# Nanobody mutants against a YdhG-like domain-containing protein

The target is a YdhG-like domain-containing protein from Lactobacillaceae.

Target sequence: MPSRVKVTDTNDYINKAAIAAQPILSTLAQLITSELLDFTAKIKWNLPFYEHDKQYVSIAAYQAHVSLSISADLDDATLTAAKTAGYATGQKRLNIGLDQPVPVALVRQVLQLIA

Starting nanobody, numbered sequentially along the chain: QVQLVETGGGLVQAGGSLRLSCAASGRTISNYYMAWFRQAPGTEREFVALITSGGSTEYADSVKGRFVISRDNDKNMAYLQMNSLKSEDTAIYYCGADDNGFVGLAHIPIDYDYWGQGTQVTVSS

Predicted starting complex, target first:
């Protein structure tokens, strides 16, 4: 089964990502470690994961965006906040376009859903 | 927004066949990657098969030659034909959908934005 490029830790993942994604990934990693103090960083499926008990958060770069993904569904308040601020979402993730700034307050709101 | 509903699961004898369907609504899936994942009790959700928007397919090694993924964009459907079923294929099967541009291969659950609720497949010996 094919897999993502092998990485050893979050910094290695970020350094191997597309240049446009690197500052977004770095900012997200900093926000995760500052907001979720009890979460432990690891690599899973060649992606950065941060885990505590059964909760997780992960970051991933795609062709046109970076995703912040969590173990819980985004609630209606967060979906509304993302829509108002102009950011796309999935059921469990916030997508940040490569040409968009990192929405720090919104990111913190997403992380609090699993804190 | 895309909603996905899986149907076609059930109880089947080893060696038998089932066809799963994934009905999409809300948006047409013509530009989406569609995938099937499965989860047995006590395990993480694992990749089974994907079909790209262009119709290219990929399979987990454990199902190659036995399972066939397909799509019907006019009906907004994806399918999984499962042949030569084994007891280890017993799981809840989930349909996933995503229109993102992937940098890597789309073989992990976190790559997909939308999921159905799943359909149970039970293979008896």
């Amino acid at each position: 089964m094919p897999s993502r490029v092998k990485v050893t830790d979050t910094n290695d993942y970020i350094n191997k990502a597309a240049i446009a994604a690197q500052p977004i990934l770095s900012t997200l990693a900093q926000l995760i470690t500052s907001e979720l103090l009890d979460f432990t960083a690891k690599i899973k499926w060649n992606l950065p994961f941060y885990e505590h008990d059964k909760q997780y958060v992960s970051i991933a770069a795609y062709q046109a965006h970076v995703s912040l993904s969590i173990s819980a569904d985004l609630d209606d308040a967060t979906l509304t906040a993302a829509k108002t601020a102009g950011y796309a979402t999935g059921q469990k993730r916030l997508n940040i376009g490569l040409d968009q700034p990192v929405p720090v307050a919104l990111v913190r709101q997403v992380l609090q859903l699993i804190a | 927004q895309v909603q996905l509903v899986e149907t076609g699961g059930g109880l089947v004898q080893a060696g038998g066949s089932l066809r799963l369907s994934c009905a999409a609504s809300g948006r047409t899936i013509s530009n989406y990657y569609m995938a099937w994942f499965r989860q047995a009790p006590g395990t993480e959700r694992e990749f089974v098969a994907l079909i790209t928007s262009g119709g290219s397919t990929e399979y987990a090694d454990s199902v190659k030659g036995r399972f066939v993924i397909s799509r019907d964009n006019d009906k907004n459907m994806a399918y999984l034909q499962m042949n030569s079923l084994k007891s280890e294929d017993t799981a809840i099967y989930y349909c996933g959908a995503d229109d993102n541009g992937f940098v890597g291969l789309a073989h992990i659950p976190i790559d997909y934005d939308y999921w159905g609720q799943g359909t149970q497949v039970t293979v008896s010996s």

All structures and binding effects here are computed estimates, not measurements.

## G101I/F102L/D111G

This triple mutant in the nanobody's CDR3 is favored by the calculation and becomes the baseline. The nanobody settles into a somewhat different position. I101 loses the backbone hydrogen bond that glycine made with target Q63, while L102 lies against target Y62, as phenylalanine did. D111 had a salt bridge to target R4 and both touched and hydrogen-bonded to Y62; G111 instead makes a backbone hydrogen bond to target R93.

Elsewhere, nanobody N100 reaches Y62, I110 reaches target Y56, and D113 gains a hydrogen bond to the backbone of target Q91, while P109 leaves target W45. This mutant alone cannot show which mutation is responsible.

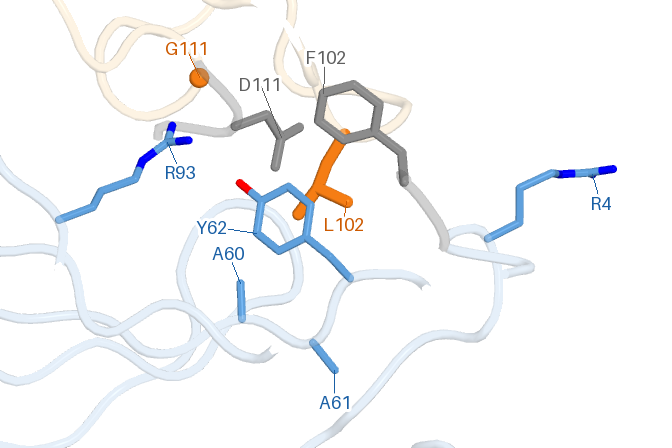
D111G and F102L near target R4, Y62 and R93, with old side chains in gray, new ones in orange and target residues in blue. Here and below, any dashes link polar atoms that lie close in one sampled model; only those that persist from model to model count as bonds in the text.

## G111D

Predicted affinity falls sharply when aspartate returns to position 111. Glycine's backbone bonds to target R93 in the baseline, but the model cannot place this mutant reliably. With I101 and L102 present, glycine clearly matters, perhaps because the loop needs its small size or unusual backbone freedom.

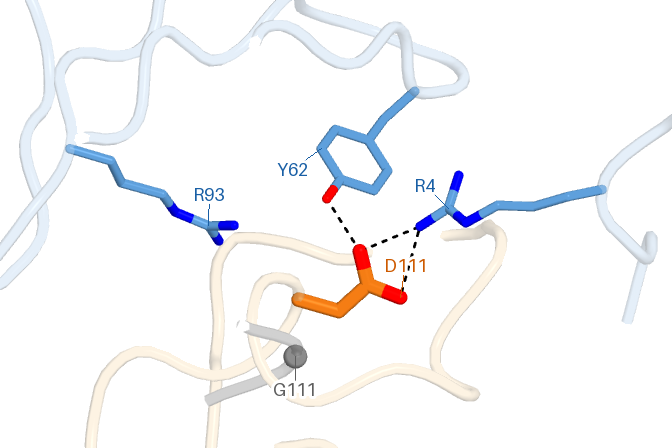
G111D with target R4, Y62 and R93.

## Y114L

The model rates Y114L about as likely to bind as the baseline, and tyrosine stays. Its ring rests on G90 and Q91 in a target loop, whereas leucine only grazes Q91. That CDR3 contact seems to contribute little.

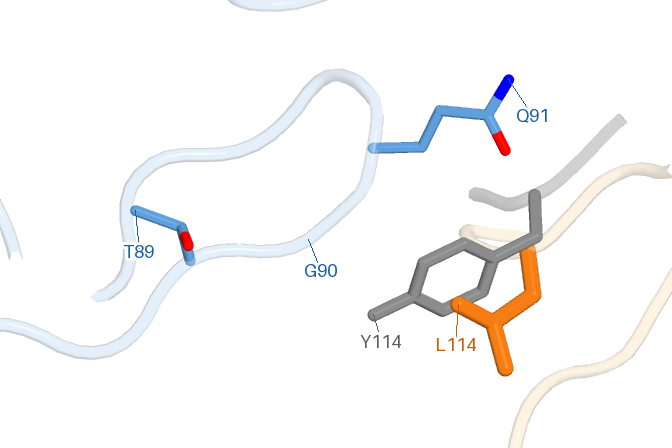
Y114L beside target T89, G90 and Q91.

## Y112R

The calculation strongly disfavors Y112R. Tyrosine makes only a glancing contact with target R93, so lost contacts hardly explain why the mutant has no dependable docked structure. A positive charge may be repelled by R93, or the ring may support the shape of CDR3.

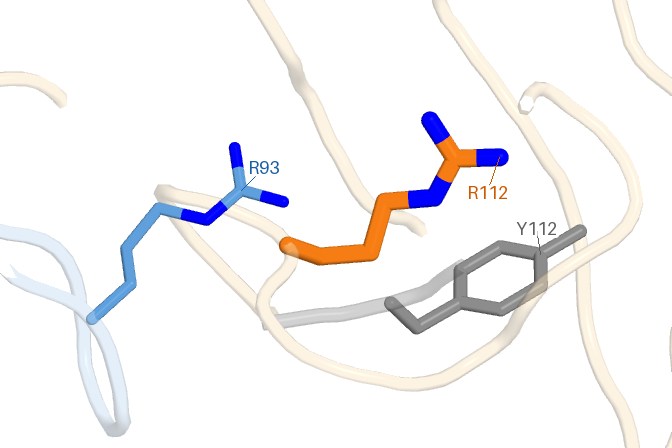
Y112R near target R93.

## N100H/G111N/D113Y

This combination is much less likely to bind, by the model, which finds no convincing complex. In the baseline, N100 touches target Y62 and G111 bonds to target R93. D113 lies along target G90, Q91 and R93, hydrogen-bonds to the backbone of Q91 and K92, and forms a salt bridge with R93. Losing either the glycine or the aspartate could be costly, but their effects cannot be separated here.

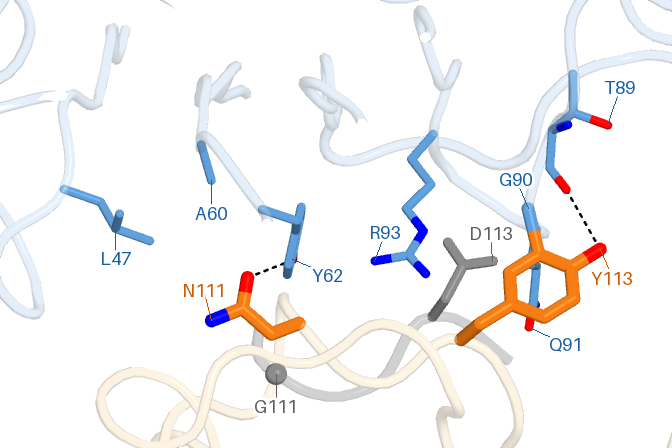
D113Y and G111N with target Y62, G90, Q91 and R93.

## G111Q

With glutamine at 111, predicted affinity drops steeply. The model no longer settles on a binding geometry, so the backbone bond to target R93 cannot be assessed. Since neutral glutamine fares as poorly as aspartate, the likely problem is having a side chain here, whatever its charge.

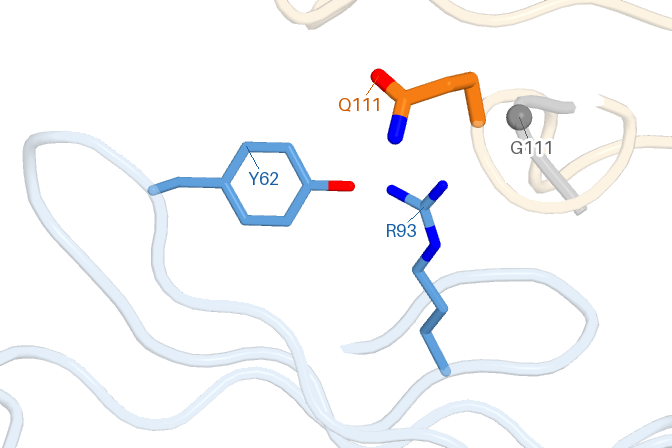
G111Q between target Y62 and R93.

## D98E

D98E is strongly favored by the calculation and joins the baseline. Both acids at this CDR3 position form a salt bridge with R93, which sits on a target strand. Glutamate's extra methylene may let the charges meet with less strain, though the contacts alone do not explain so large a gain. Nanobody G111 loses its backbone bond to R93, suggesting that this bond is not what makes glycine valuable.

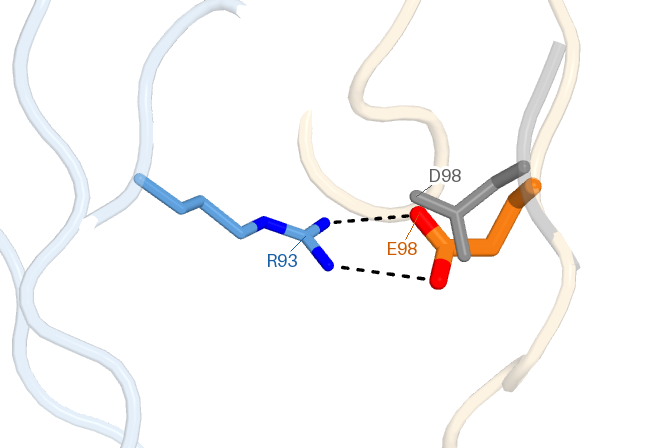
D98E with target R93.

## I110T

Predicted affinity falls a long way with I110T, and the nanobody's placement becomes uncertain. Isoleucine nestles against the aromatic target residues W45, F49 and Y56, while its backbone hydrogen-bonds to R93. Threonine is also branched but is smaller and polar, so it probably fills this hydrophobic site poorly.

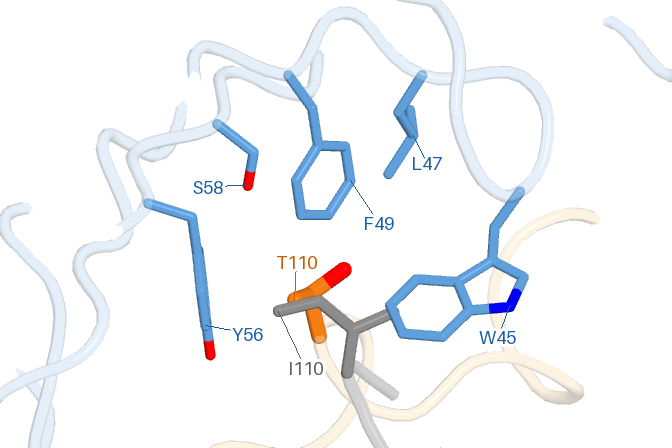
I110T among target W45, L47, F49 and Y56.

## D113W

By the model, D113W is far less likely to bind. Tryptophan touches target G90, R93 and N95 and has a backbone-to-backbone bond with Q91, but the salt bridge to R93 and the bond to the K92 backbone disappear.

Nanobody E44 gains a salt bridge to target K44 and P109 meets target W45, yet L105 and I110 leave W45, and N100 leaves target Y62. A bulky ring appears to be a poor substitute for a small hydrogen-bond acceptor beside the target's backbone.

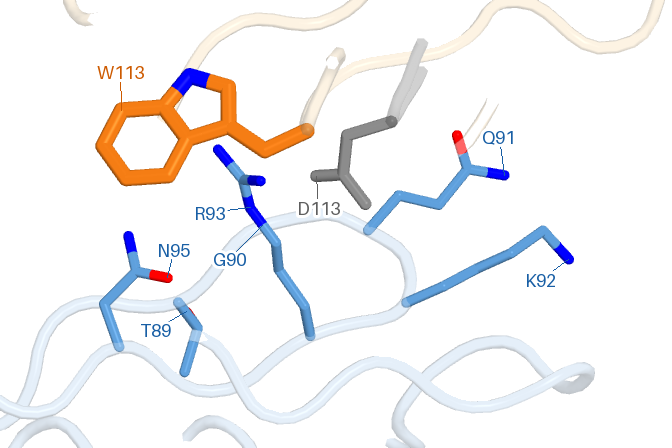
D113W with target G90, Q91, K92, R93 and N95.

## I108G

The calculation disfavors I108G by a wide margin and yields no trustworthy complex. Isoleucine leans on the ring of target W45, in a loop. Glycine offers no side chain for that contact and may also make this stretch of CDR3 too flexible.

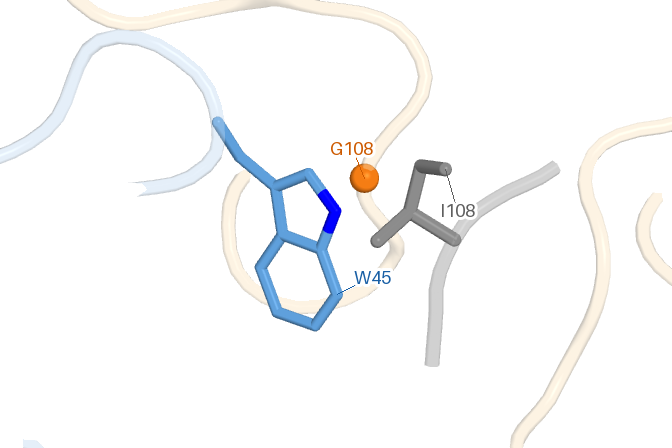
I108G next to target W45.

## L102E

Glutamate at 102 brings a large fall in predicted affinity. It keeps leucine's contact with target Y62 and adds a hydrogen bond to the backbone of target Q63, but neighboring contacts rearrange. Nanobody L105 moves from target W45 to Y62, P109 meets W45, N100 loses Y62, and I110 loses target Y56. The new bond probably cannot repay the cost of putting a charge at a hydrophobic contact.

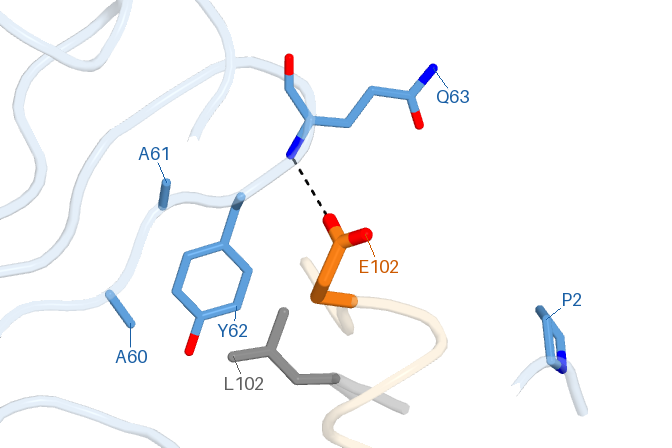
L102E with target P2, Y62 and Q63.

## I108T

Predicted affinity rises with I108T, which is carried into the baseline. Threonine keeps isoleucine's contact with target W45. Nanobody P109 now touches W45 too, L105 reaches target L47, and framework E44 forms a salt bridge with target K44, although D113 loses its salt bridge to target R93.

Unlike glycine, threonine retains a branched side chain against the ring, and its smaller size may let neighboring residues settle closer.

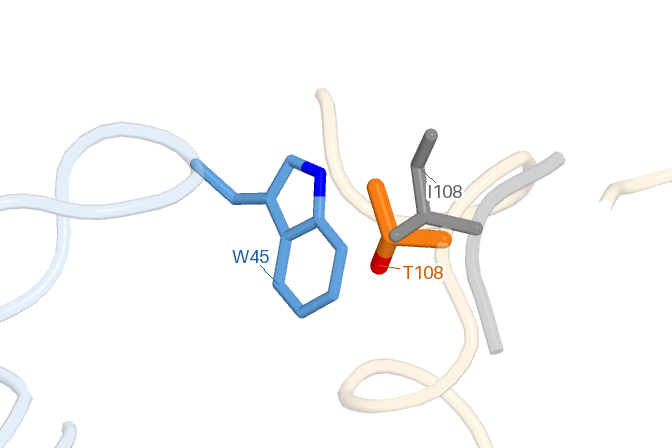
I108T against target W45.

## E98Q/L102Q/P109V

This mutant is heavily disfavored by the calculation, with no reliable docking arrangement. It removes the charge that E98 pairs with target R93, makes the side chain facing target Y62 polar, and replaces the rigid proline resting on target W45. Any of these could hurt, and none is tested alone.

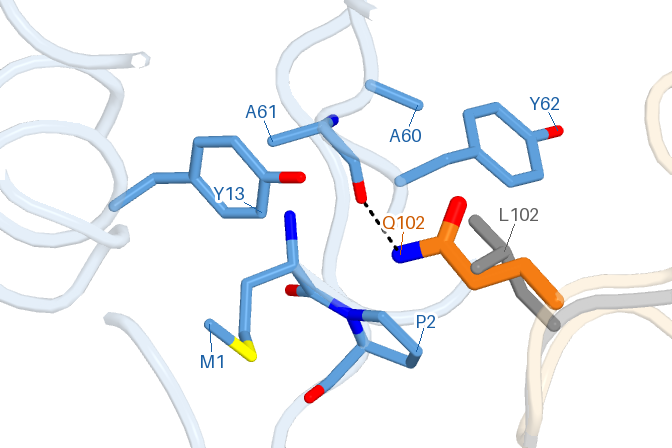
L102Q with target P2, A60, A61 and Y62.

## L102V

L102V is less likely to bind, by the model. Valine still touches target Y62 and also meets target P2, but nanobody N100 loses Y62 and V103 loses P2. Together with the glutamate result, this suggests that the position needs leucine's reach and shape as well as its nonpolar character.

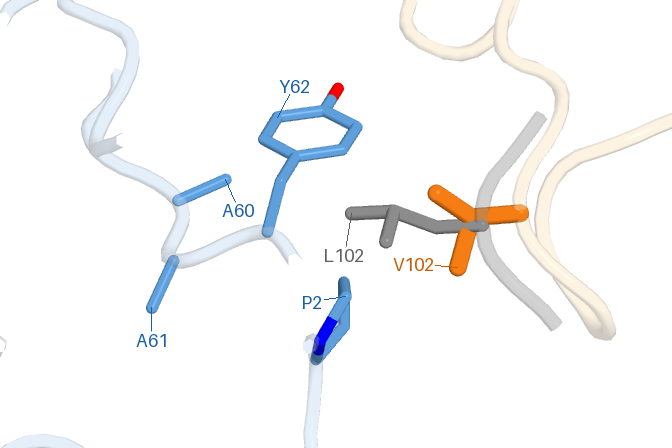
L102V near target P2 and Y62.

## N100W

Predicted affinity falls when N100 becomes tryptophan. Both side chains contact target Y62, and no other contact changes, so the reason is unclear. The larger ring finds no additional partner and may simply be harder to accommodate.

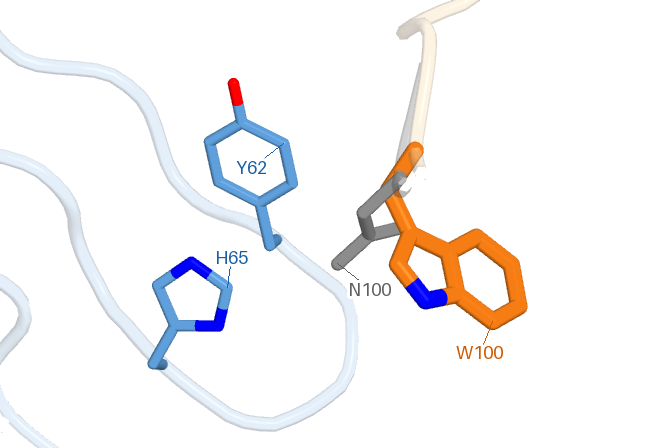
N100W beside target Y62 and H65.

## N100G

The calculation disfavors N100G strongly. Glycine only brushes target Y62, where asparagine makes a fuller contact. Nanobody L102 takes over from V103 at target P2, and D113 recovers its salt bridge to target R93, without offsetting the loss. As tryptophan is also disfavored, a medium-sized side chain seems to suit position 100.

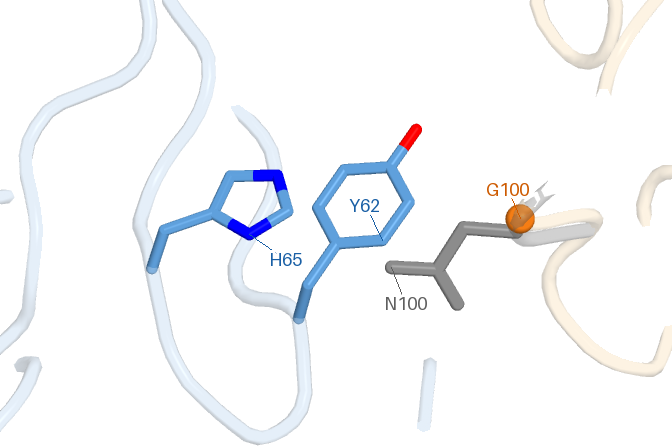
N100G beside target Y62 and H65.

## Y114F

Y114F leaves predicted affinity essentially unchanged, and the baseline keeps tyrosine. Phenylalanine rests on target G90 and Q91 in the same way. The hydroxyl appears dispensable, consistent with the earlier tolerance of leucine.

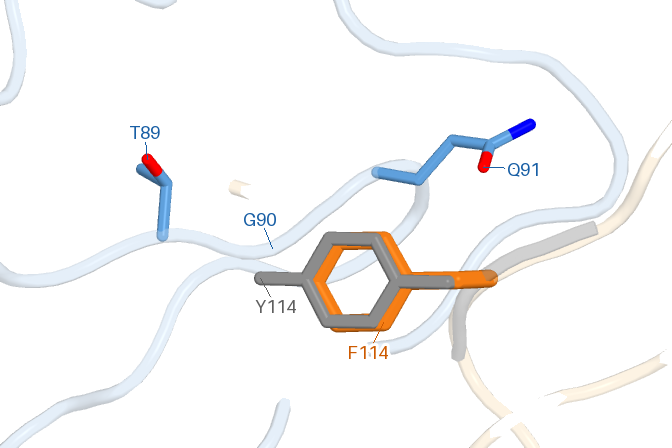
Y114F with target T89, G90 and Q91.

## L105Y

The model finds L105Y less likely to bind. Tyrosine keeps leucine's contact with L47, on a target strand, and also touches and hydrogen-bonds to target R4. However, nanobody V103 loses target P2. The longer side chain may displace this part of CDR3 enough to outweigh the added bond.

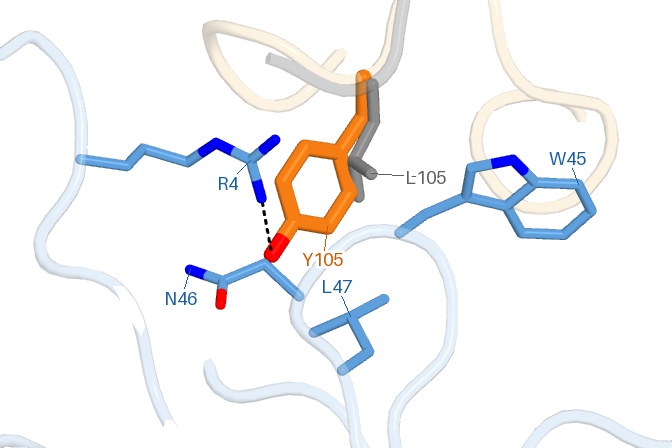
L105Y with target R4, W45 and L47.

## L102F/T108I/G111L

Predicted affinity falls markedly for this combination, and the model cannot position it with confidence. In the baseline, L102 contacts target Y62, T108 contacts target W45, and G111 only skims target R93. The mutant restores two starting residues and puts a bulky side chain at 111. The result fits the preferences for T108 and G111, but cannot be assigned to one mutation.

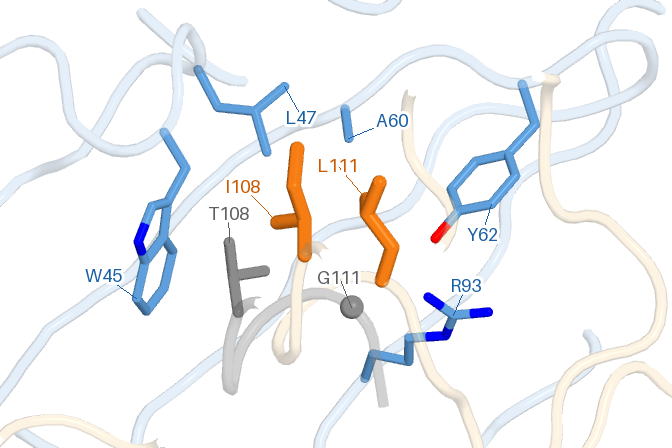
G111L and T108I with target W45, L47, Y62 and R93.

## The resulting design

The best design carries D98E/G101I/F102L/I108T/D111G. The model places it confidently and rates it far more likely to bind than the starting nanobody.

Final sequence: QVQLVETGGGLVQAGGSLRLSCAASGRTISNYYMAWFRQAPGTEREFVALITSGGSTEYADSVKGRFVISRDNDKNMAYLQMNSLKSEDTAIYYCGAEDNILVGLAHTPIGYDYWGQGTQVTVSS

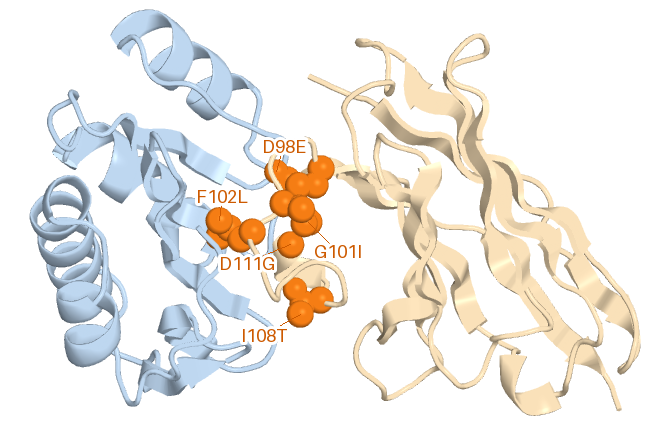
The whole final complex, with the target in pale blue, the nanobody in pale orange and side chains that differ from the start as orange spheres.

## What the predictions favor

The predicted interface rests mainly on CDR3. The target's hydrophobic patch of W45, L47, F49 and Y56 favors nonpolar isoleucine at nanobody position 110, supported by L105, P109 and a compact branched threonine at 108. Target Y62 favors leucine at 102 and a medium-sized residue such as asparagine at 100.

Target R93 favors an acidic partner at nanobody position 98, with glutamate well ahead of aspartate. The backbone of target Q91 and K92 suits the small hydrogen-bonding D113. Framework W115 also contacts that loop, and E44 pairs with target K44, though neither is tested by mutation. Position 114 tolerates tyrosine, phenylalanine or leucine, while the contribution of I101 is unresolved.

The predictions favor keeping glycine at 111 and tyrosine at 112. They argue against glycine at 100 or 108, threonine at 110, glutamate or valine at 102, arginine at 112, and large aromatic replacements at 100, 105 or 113. An added hydrogen bond or salt bridge is not enough to raise predicted affinity in the mutants that lose neighboring contacts at target Y62 or P2.